User: How can a nanobody grip a surface where greasy side chains sit among charged ones? The target is a YlxR domain-containing protein from Bacillota.

Target sequence: MKKKTPPMRICVGCGELCNKKEMLRIVASPEGTIAIDRTGKAAGRGAYIEPKAECFETAYKAKRLERSLKRAVSADIYENLKAELGLNEAE

Starting nanobody, numbered sequentially: QVQLQESGGGLVQAGGSLRLSCAASGSSVKKSMATWYRQAPGKQREWVATMLFKDFIFYASSVEGRFTLSRDNAKNTVYLQMNSLKPEDTAVYYCNLFRRFRNYWGQGTQVTVSS

In silico complex, binder last:
């Protein structure tokens, strides 16, 4: 019995092909909501990022999330994502 | 000044368990992305597990189901519980905290799993 290859997706941070189960999925819903998809099954266009500092840093600075989702990501949405990802500025 | 100190490494037989600790000072574990990496001699550093916030944790496929990442905010400490250890888990384990686009690293703790 042949063993199946795990599902792979490109990490928007580093551009490498990675195991989908090891990555964070951010989804743009058909209604236009952008949120972290904890299930991996939320409807909409998804972007995947490895949970590594360098990948978040690159994706954020180069606006790769907006490109991958094909949807503008407002400053408010970025701030909410930063808070959920632990990237908050000092108080 | 941020300092991280890993502890809990050692020599253990295959099938055994170890709990690694990463005690932080000068930066908040609660407000950081906490990551464990490992590096075996002659190999590239390998990602092991990441905690983004309290209940959002990712594991490398090679350790999922055997390792558990957790933290104690009152002690400002991150833990990696390692069960069912294999010789392939032998490495120096490093703790990383990432906050405000700054990386903080510990010195590493050696884990050796004998057959």
């Amino acid at each position: 019995m042949k063993k199946k290859t795990p599902p792979m997706r490109i990490c928007v941070g580093c551009g490498e092909l990675c195991n989908k189960k090891e990555m964070l999925r951010i989804v743009a819903s058909p209604e236009g909501t952008i949120a972290i998809d904890r299930t991996g099954k939320a409807a909409g266009r998804g972007a995947y990022i490895e949970p590594k500092a360098e990948c978040f840093e690159t994706a954020y600075k180069a606006k790769r999330l907006e490109r991958s989702l094909k949807r503008a990501v407002s400053a408010d949405i970025y701030e909410n994502l930063k808070a959920e990802l632990g990237l908050n500025e000092a108080e | 000044q941020v300092q991280l100190q890993e502890s809990g490494g050692g020599l253990v037989q295959a099938g055994g368990s170890l709990r690694l600790s990463c005690a932080a000072s000068g930066s908040s574990v609660k407000k950081s992305m906490a990551t464990w990496y490992r590096q075996a001699p002659g190999k590239q550093r390998e990602w092991v597990a990441t905690m983004l916030f309290k209940d959002f944790i990712f594991y490398a496929s090679s350790v999922e189901g055997r390792f558990t990442l957790s933290r104690d905010n009152a002690k400002n400490t991150v833990y990696l519980q390692m069960n069912s250890l294999k010789p392939e888990d032998t490495a120096v384990y490093y703790c990383n905290l990432f906050r405000r686009f700054r990386n903080y690293w510990g010195q590493g703790t050696q884990v050796t799993v004998s057959s």

Expert: It has to cover nonpolar patches without cutting charges off from water or a partner. The structures and effects here come from prediction, with no binding measured. The starting design is our template until a mutant improves on it.

User: Real talk, is T to F at position 50, with Y to L at 59, bad news for binding?

Expert: Yes, predicted binding suffers greatly. In CDR2, T50 packs against target P51 and hydrogen-bonds to its backbone, while Y59 only grazes target E22. The mutant has no reliable pose. Phenylalanine lacks the hydroxyl and may be too bulky, though neither mutation is isolated.

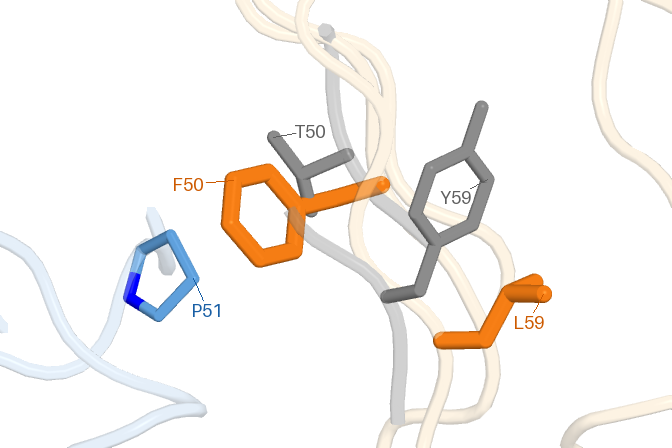
T to F at 50 and Y to L at 59 near target P51, with old side chains gray, new ones orange and target residues blue. Only one of the repeated predictions is pictured each time, with dashes for its possible hydrogen bonds; only those that persist from model to model count as bonds in the text.

User: Statement: L to E at position 52 would impair recognition of the target. True?

Expert: True, predicted recognition is severely impaired. L52 in CDR2 rests against target L24 and L85, and glutamate yields no convincing complex. Burying a charge between leucines is probably costly.

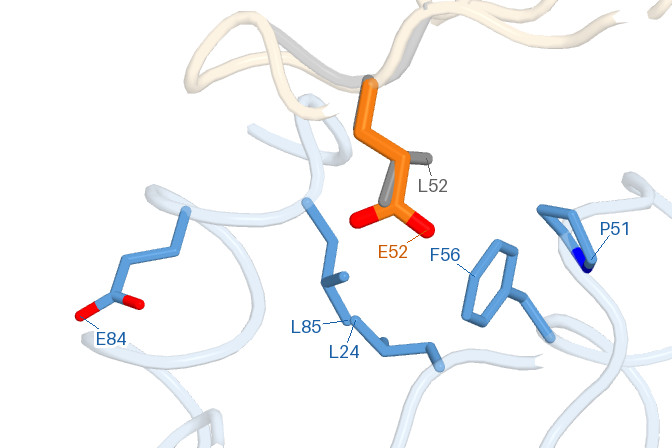
L to E at 52, overlaid on the template pose near target L24 and L85.

User: Does T to E at position 50 leave binding intact?

Expert: No, it badly impairs modelled binding, leaving the pose uncertain. Glutamate is longer and cannot donate threonine's hydrogen bond, so it likely fits poorly against target P51.

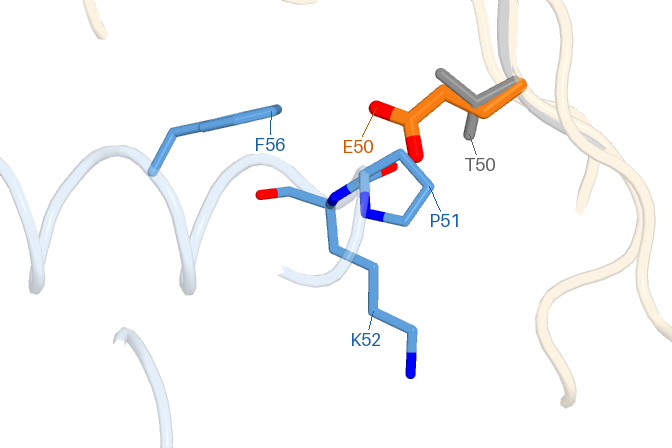
T to E at 50, overlaid on the template pose near target P51 and K52.

User: I'd welcome your opinion on whether L to N at 52, D to H at 55 and Y to E at 59 push affinity up or down.

Expert: Far down, in the prediction, with no dependable pose. Binder D55 and Y59 only brush the target, so I suspect the polar replacement for L52 most.

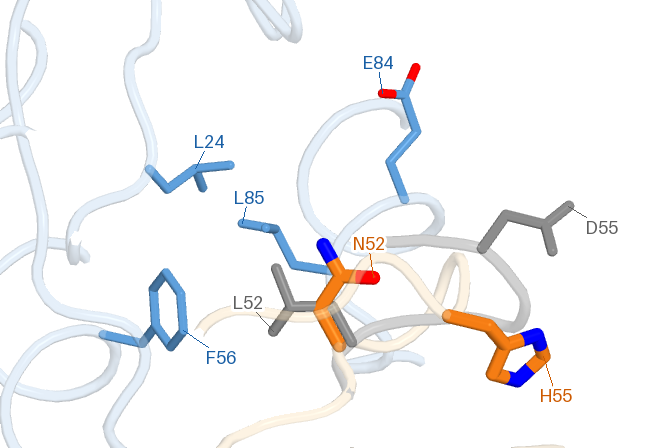
L to N at 52 and D to H at 55, overlaid on the template pose near target L24 and L85.

User: Would the binder bind better or worse after F to S at 53, Y to I at 59 and R to H at 100?

Expert: Worse, the model suggests. F53 in CDR2 lies against target E84, and R100 in CDR3 against target E89. Shorter side chains may forfeit that packing, but the pose is too uncertain to tell.

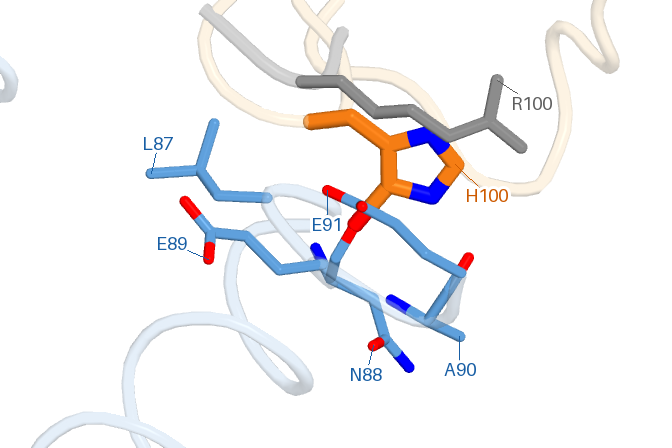
R to H at 100 beside target N88, E89 and A90.

User: Choose one label for T to F at 50 with F to N at 98: beneficial, detrimental or neutral.

Expert: Detrimental, strongly so by prediction, and no clear pose emerges. F98 in CDR3 covers target A53 and L87, nonpolar partners ill suited to asparagine. Still, the mutation at 50 could be enough alone.

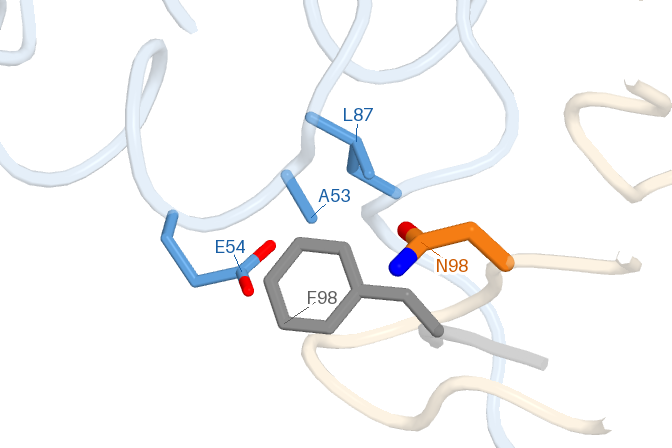
F to N at 98 beside target A53 and L87.

User: Real talk, is L to T at 52, with R to P at 100, bad news?

Expert: Yes, computed binding suffers heavily, without a trustworthy pose. Threonine offers less nonpolar surface to the target leucines, and proline may reshape CDR3 near target E89.

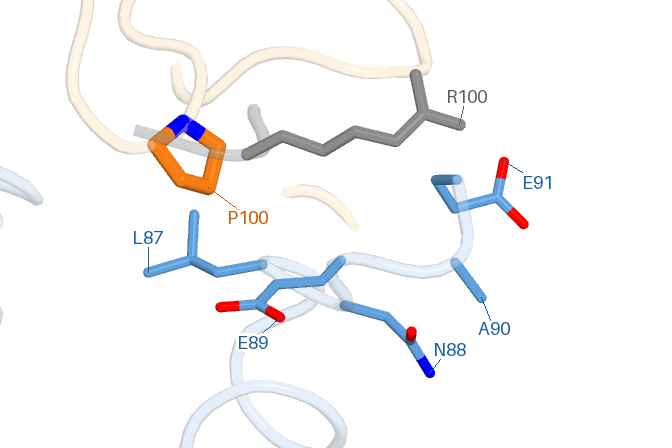
R to P at 100 beside target N88, E89 and A90.

User: Statement: F to K at 53 with F to M at 56 would impair recognition. True?

Expert: Not true; predicted recognition improves, making this the template. Binder K53 keeps the packing against target E84 and adds a hydrogen bond to the backbone of target A83. Binder M56 retains target I36 and R38 but releases L24. Either mutation could be responsible.

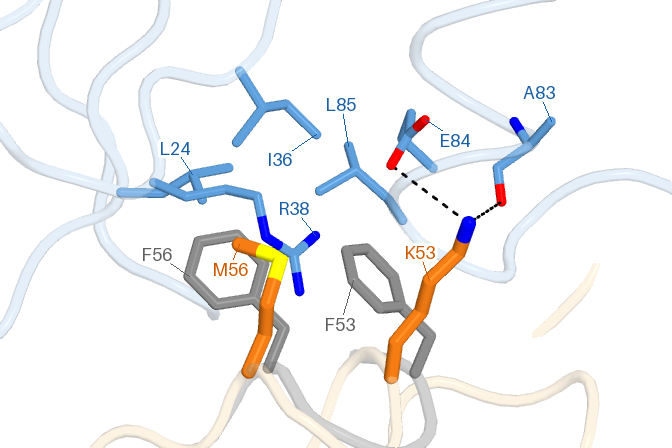
F to M at 56 and F to K at 53 near target I36, R38, A83 and E84.

User: Does K to N at position 53 leave binding intact?

Expert: No, it impairs predicted binding. The bond to target A83 disappears, and asparagine scarcely reaches target E84. Packing against that glutamate may be what this position needs.

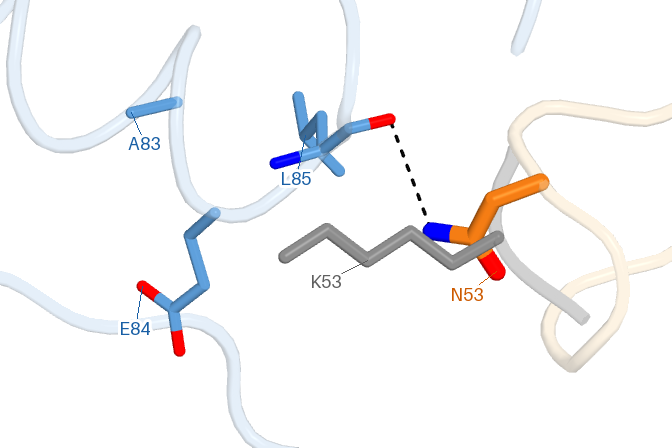
K to N at 53 beside target A83 and E84.

User: In your opinion, does L to A at position 52 push affinity up or down?

Expert: Sharply down, as modelled. Alanine keeps target L85 but loses L24. Binder S61 also loses a hydrogen bond to target N19, and binder F98 its contact with target E57. Being nonpolar seems insufficient here; leucine's size and shape probably matter.

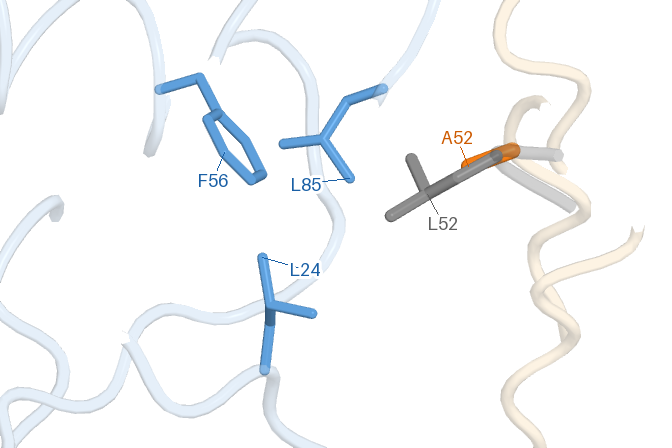
L to A at 52 among target L24, F56 and L85.

User: Would it bind better or worse after M to D at position 33?

Expert: Much worse, apparently, with no credible pose predicted. M33 in CDR1 nestles against target P51, K52, A53 and F56. Aspartate likely strands a charge in this mostly nonpolar setting.

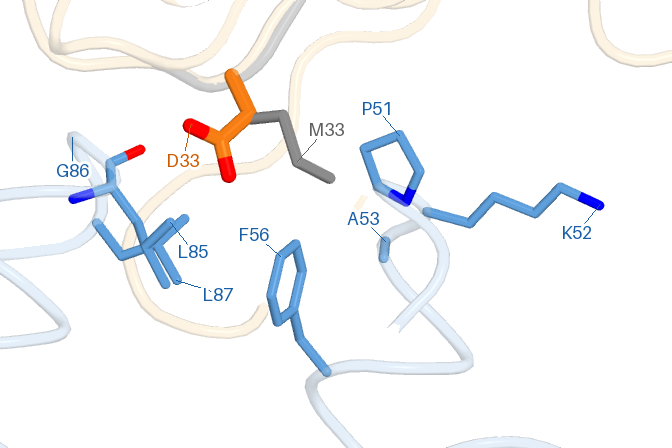
M to D at 33, overlaid on the template pose near target P51, A53 and F56.

User: Choose one label for L to G at 52, F to G at 58 and R to Y at 100.

Expert: Highly detrimental, by prediction, and the pose is unresolved. F58 in CDR2 covers target M23, L24 and P51, so the glycines remove two nonpolar side chains from one patch. Tyrosine's effect cannot be separated.

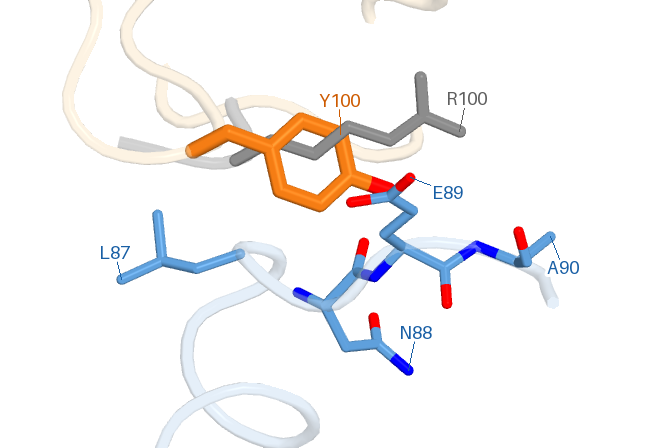
R to Y at 100, overlaid on the template pose near target N88 and E89.

User: Real talk, are T to A at 50, F to L at 58 and Y to F at 59 bad news?

Expert: Yes, predicted binding suffers. Binder A50 still touches target P51 but cannot hydrogen-bond to it, and binder L58 keeps target M23 and L24 while losing P51. Binder F59 remains peripheral. A looser hold on that proline is the likely cost.

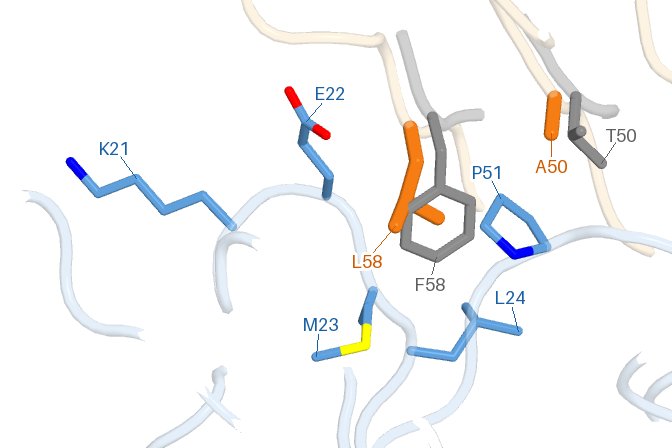
F to L at 58 and T to A at 50 near target M23, L24 and P51.

User: Statement: S to L at 32, F to I at 58 and N to Y at 103 would impair recognition. True?

Expert: True, modelled recognition is impaired, despite new contacts. Binder L32 reaches target E89, Y103 hydrogen-bonds to target E54, and I58 trades target M23 for E22. But binder M33 loses target F56, binder F101 loses target Y60, and binder K54 approaches the similarly charged target R38. Those costs may outweigh the gains.

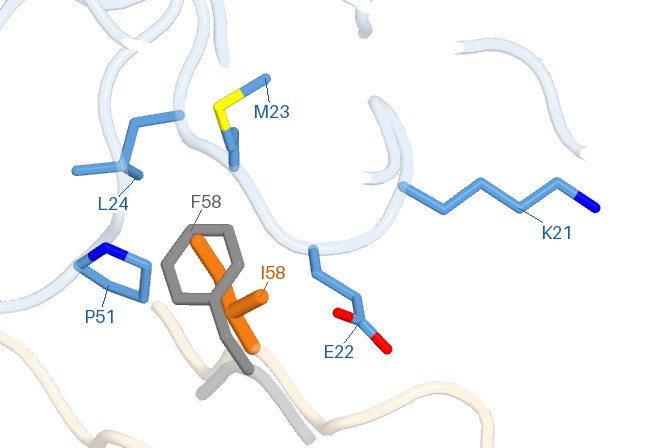
F to I at 58 beside target E22, M23, L24 and P51.

User: Do M to V at 33, K to R at 54 and F to L at 101 leave binding intact?

Expert: Yes, and predicted binding improves, so this becomes the template. Binder V33 exchanges the methionine's contacts for target L85. Where lysine had no steady partner, binder R54 packs against target E84 and bonds to it through the backbone. L101 in CDR3 keeps target Y60, trades E57 for L87 and E89, and forms a backbone-to-backbone bond with target G86. Closer engagement of this stretch may explain the shared gain.

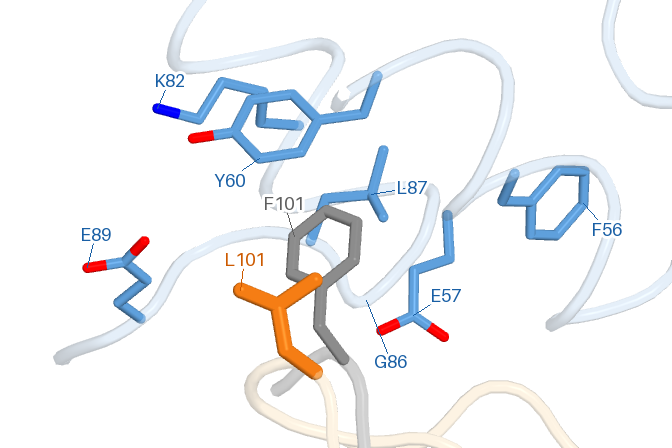
F to L at 101 near target Y60, G86, L87 and E89.

User: What's your opinion of T to K at 50 with L to I at 52: affinity up or down?

Expert: Far down, the model indicates, with no settled pose. Lysine puts a long, charged chain against target P51. Isoleucine's earlier branch may also fit poorly where L52 now meets target F56, E84 and L85.

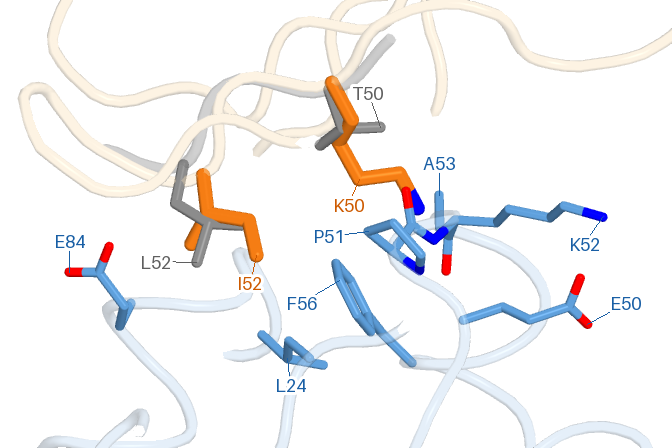
L to I at 52 and T to K at 50, overlaid on the template pose near target P51, F56 and E84.

User: Would it bind better or worse after K to P at position 53?

Expert: Better, as predicted, giving a new template. Proline still packs against target E84 but gives up lysine's hydrogen bonds. Binder V33 gains target F56 and R100 gains target N88, while L52 loses target L85 and R99 its salt bridge to target E91. These mixed contacts don't explain the gain; proline may stiffen CDR2 favorably.

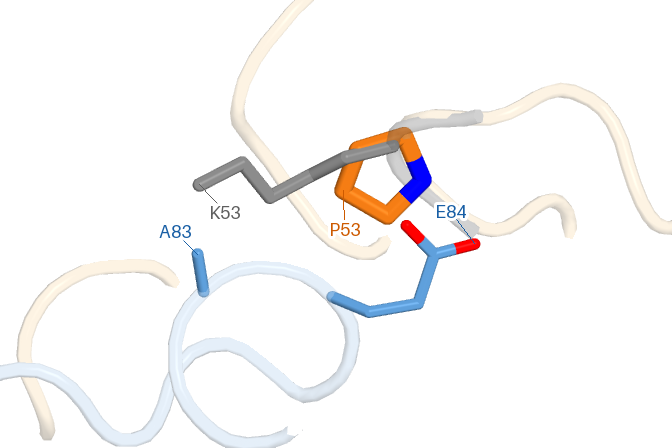
K to P at 53 beside target A83 and E84.

User: Which design is best overall?

Expert: That last one, carrying V33, P53, R54, M56 and L101. Its predicted binding is far better than the start's, with moderate confidence in the interface.

Final sequence: QVQLQESGGGLVQAGGSLRLSCAASGSSVKKSVATWYRQAPGKQREWVATMLPRDMIFYASSVEGRFTLSRDNAKNTVYLQMNSLKPEDTAVYYCNLFRRLRNYWGQGTQVTVSS

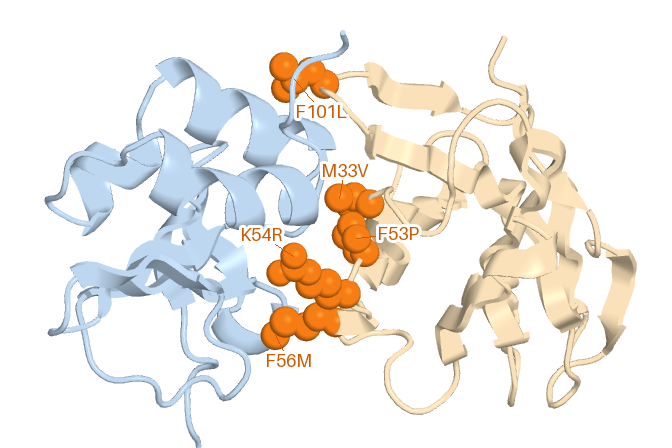
The final complex, target pale blue and binder pale orange, with side chains changed from the start as orange spheres.

User: What does this target want from a binder?

Expert: The predictions favor a nonpolar core with well-placed hydrogen bonds. Keep binder T50, small and able to bond to the backbone of target P51, and leucine at 52. Nonpolar V33 suits target F56 and L85, and proline at 53 suits packing against target E84.

With less direct evidence, they favor aromatic binder F58 over target M23, L24 and P51, aromatic F98 by target A53 and L87, and M56 by target I36 and R38. Binder R54, R100 and L101 supply packing and backbone bonds along target E84 to A90.

Avoid acidic residues at binder positions 33, 50 and 52, bulk at 50, shrinking 52, and asparagine at 53.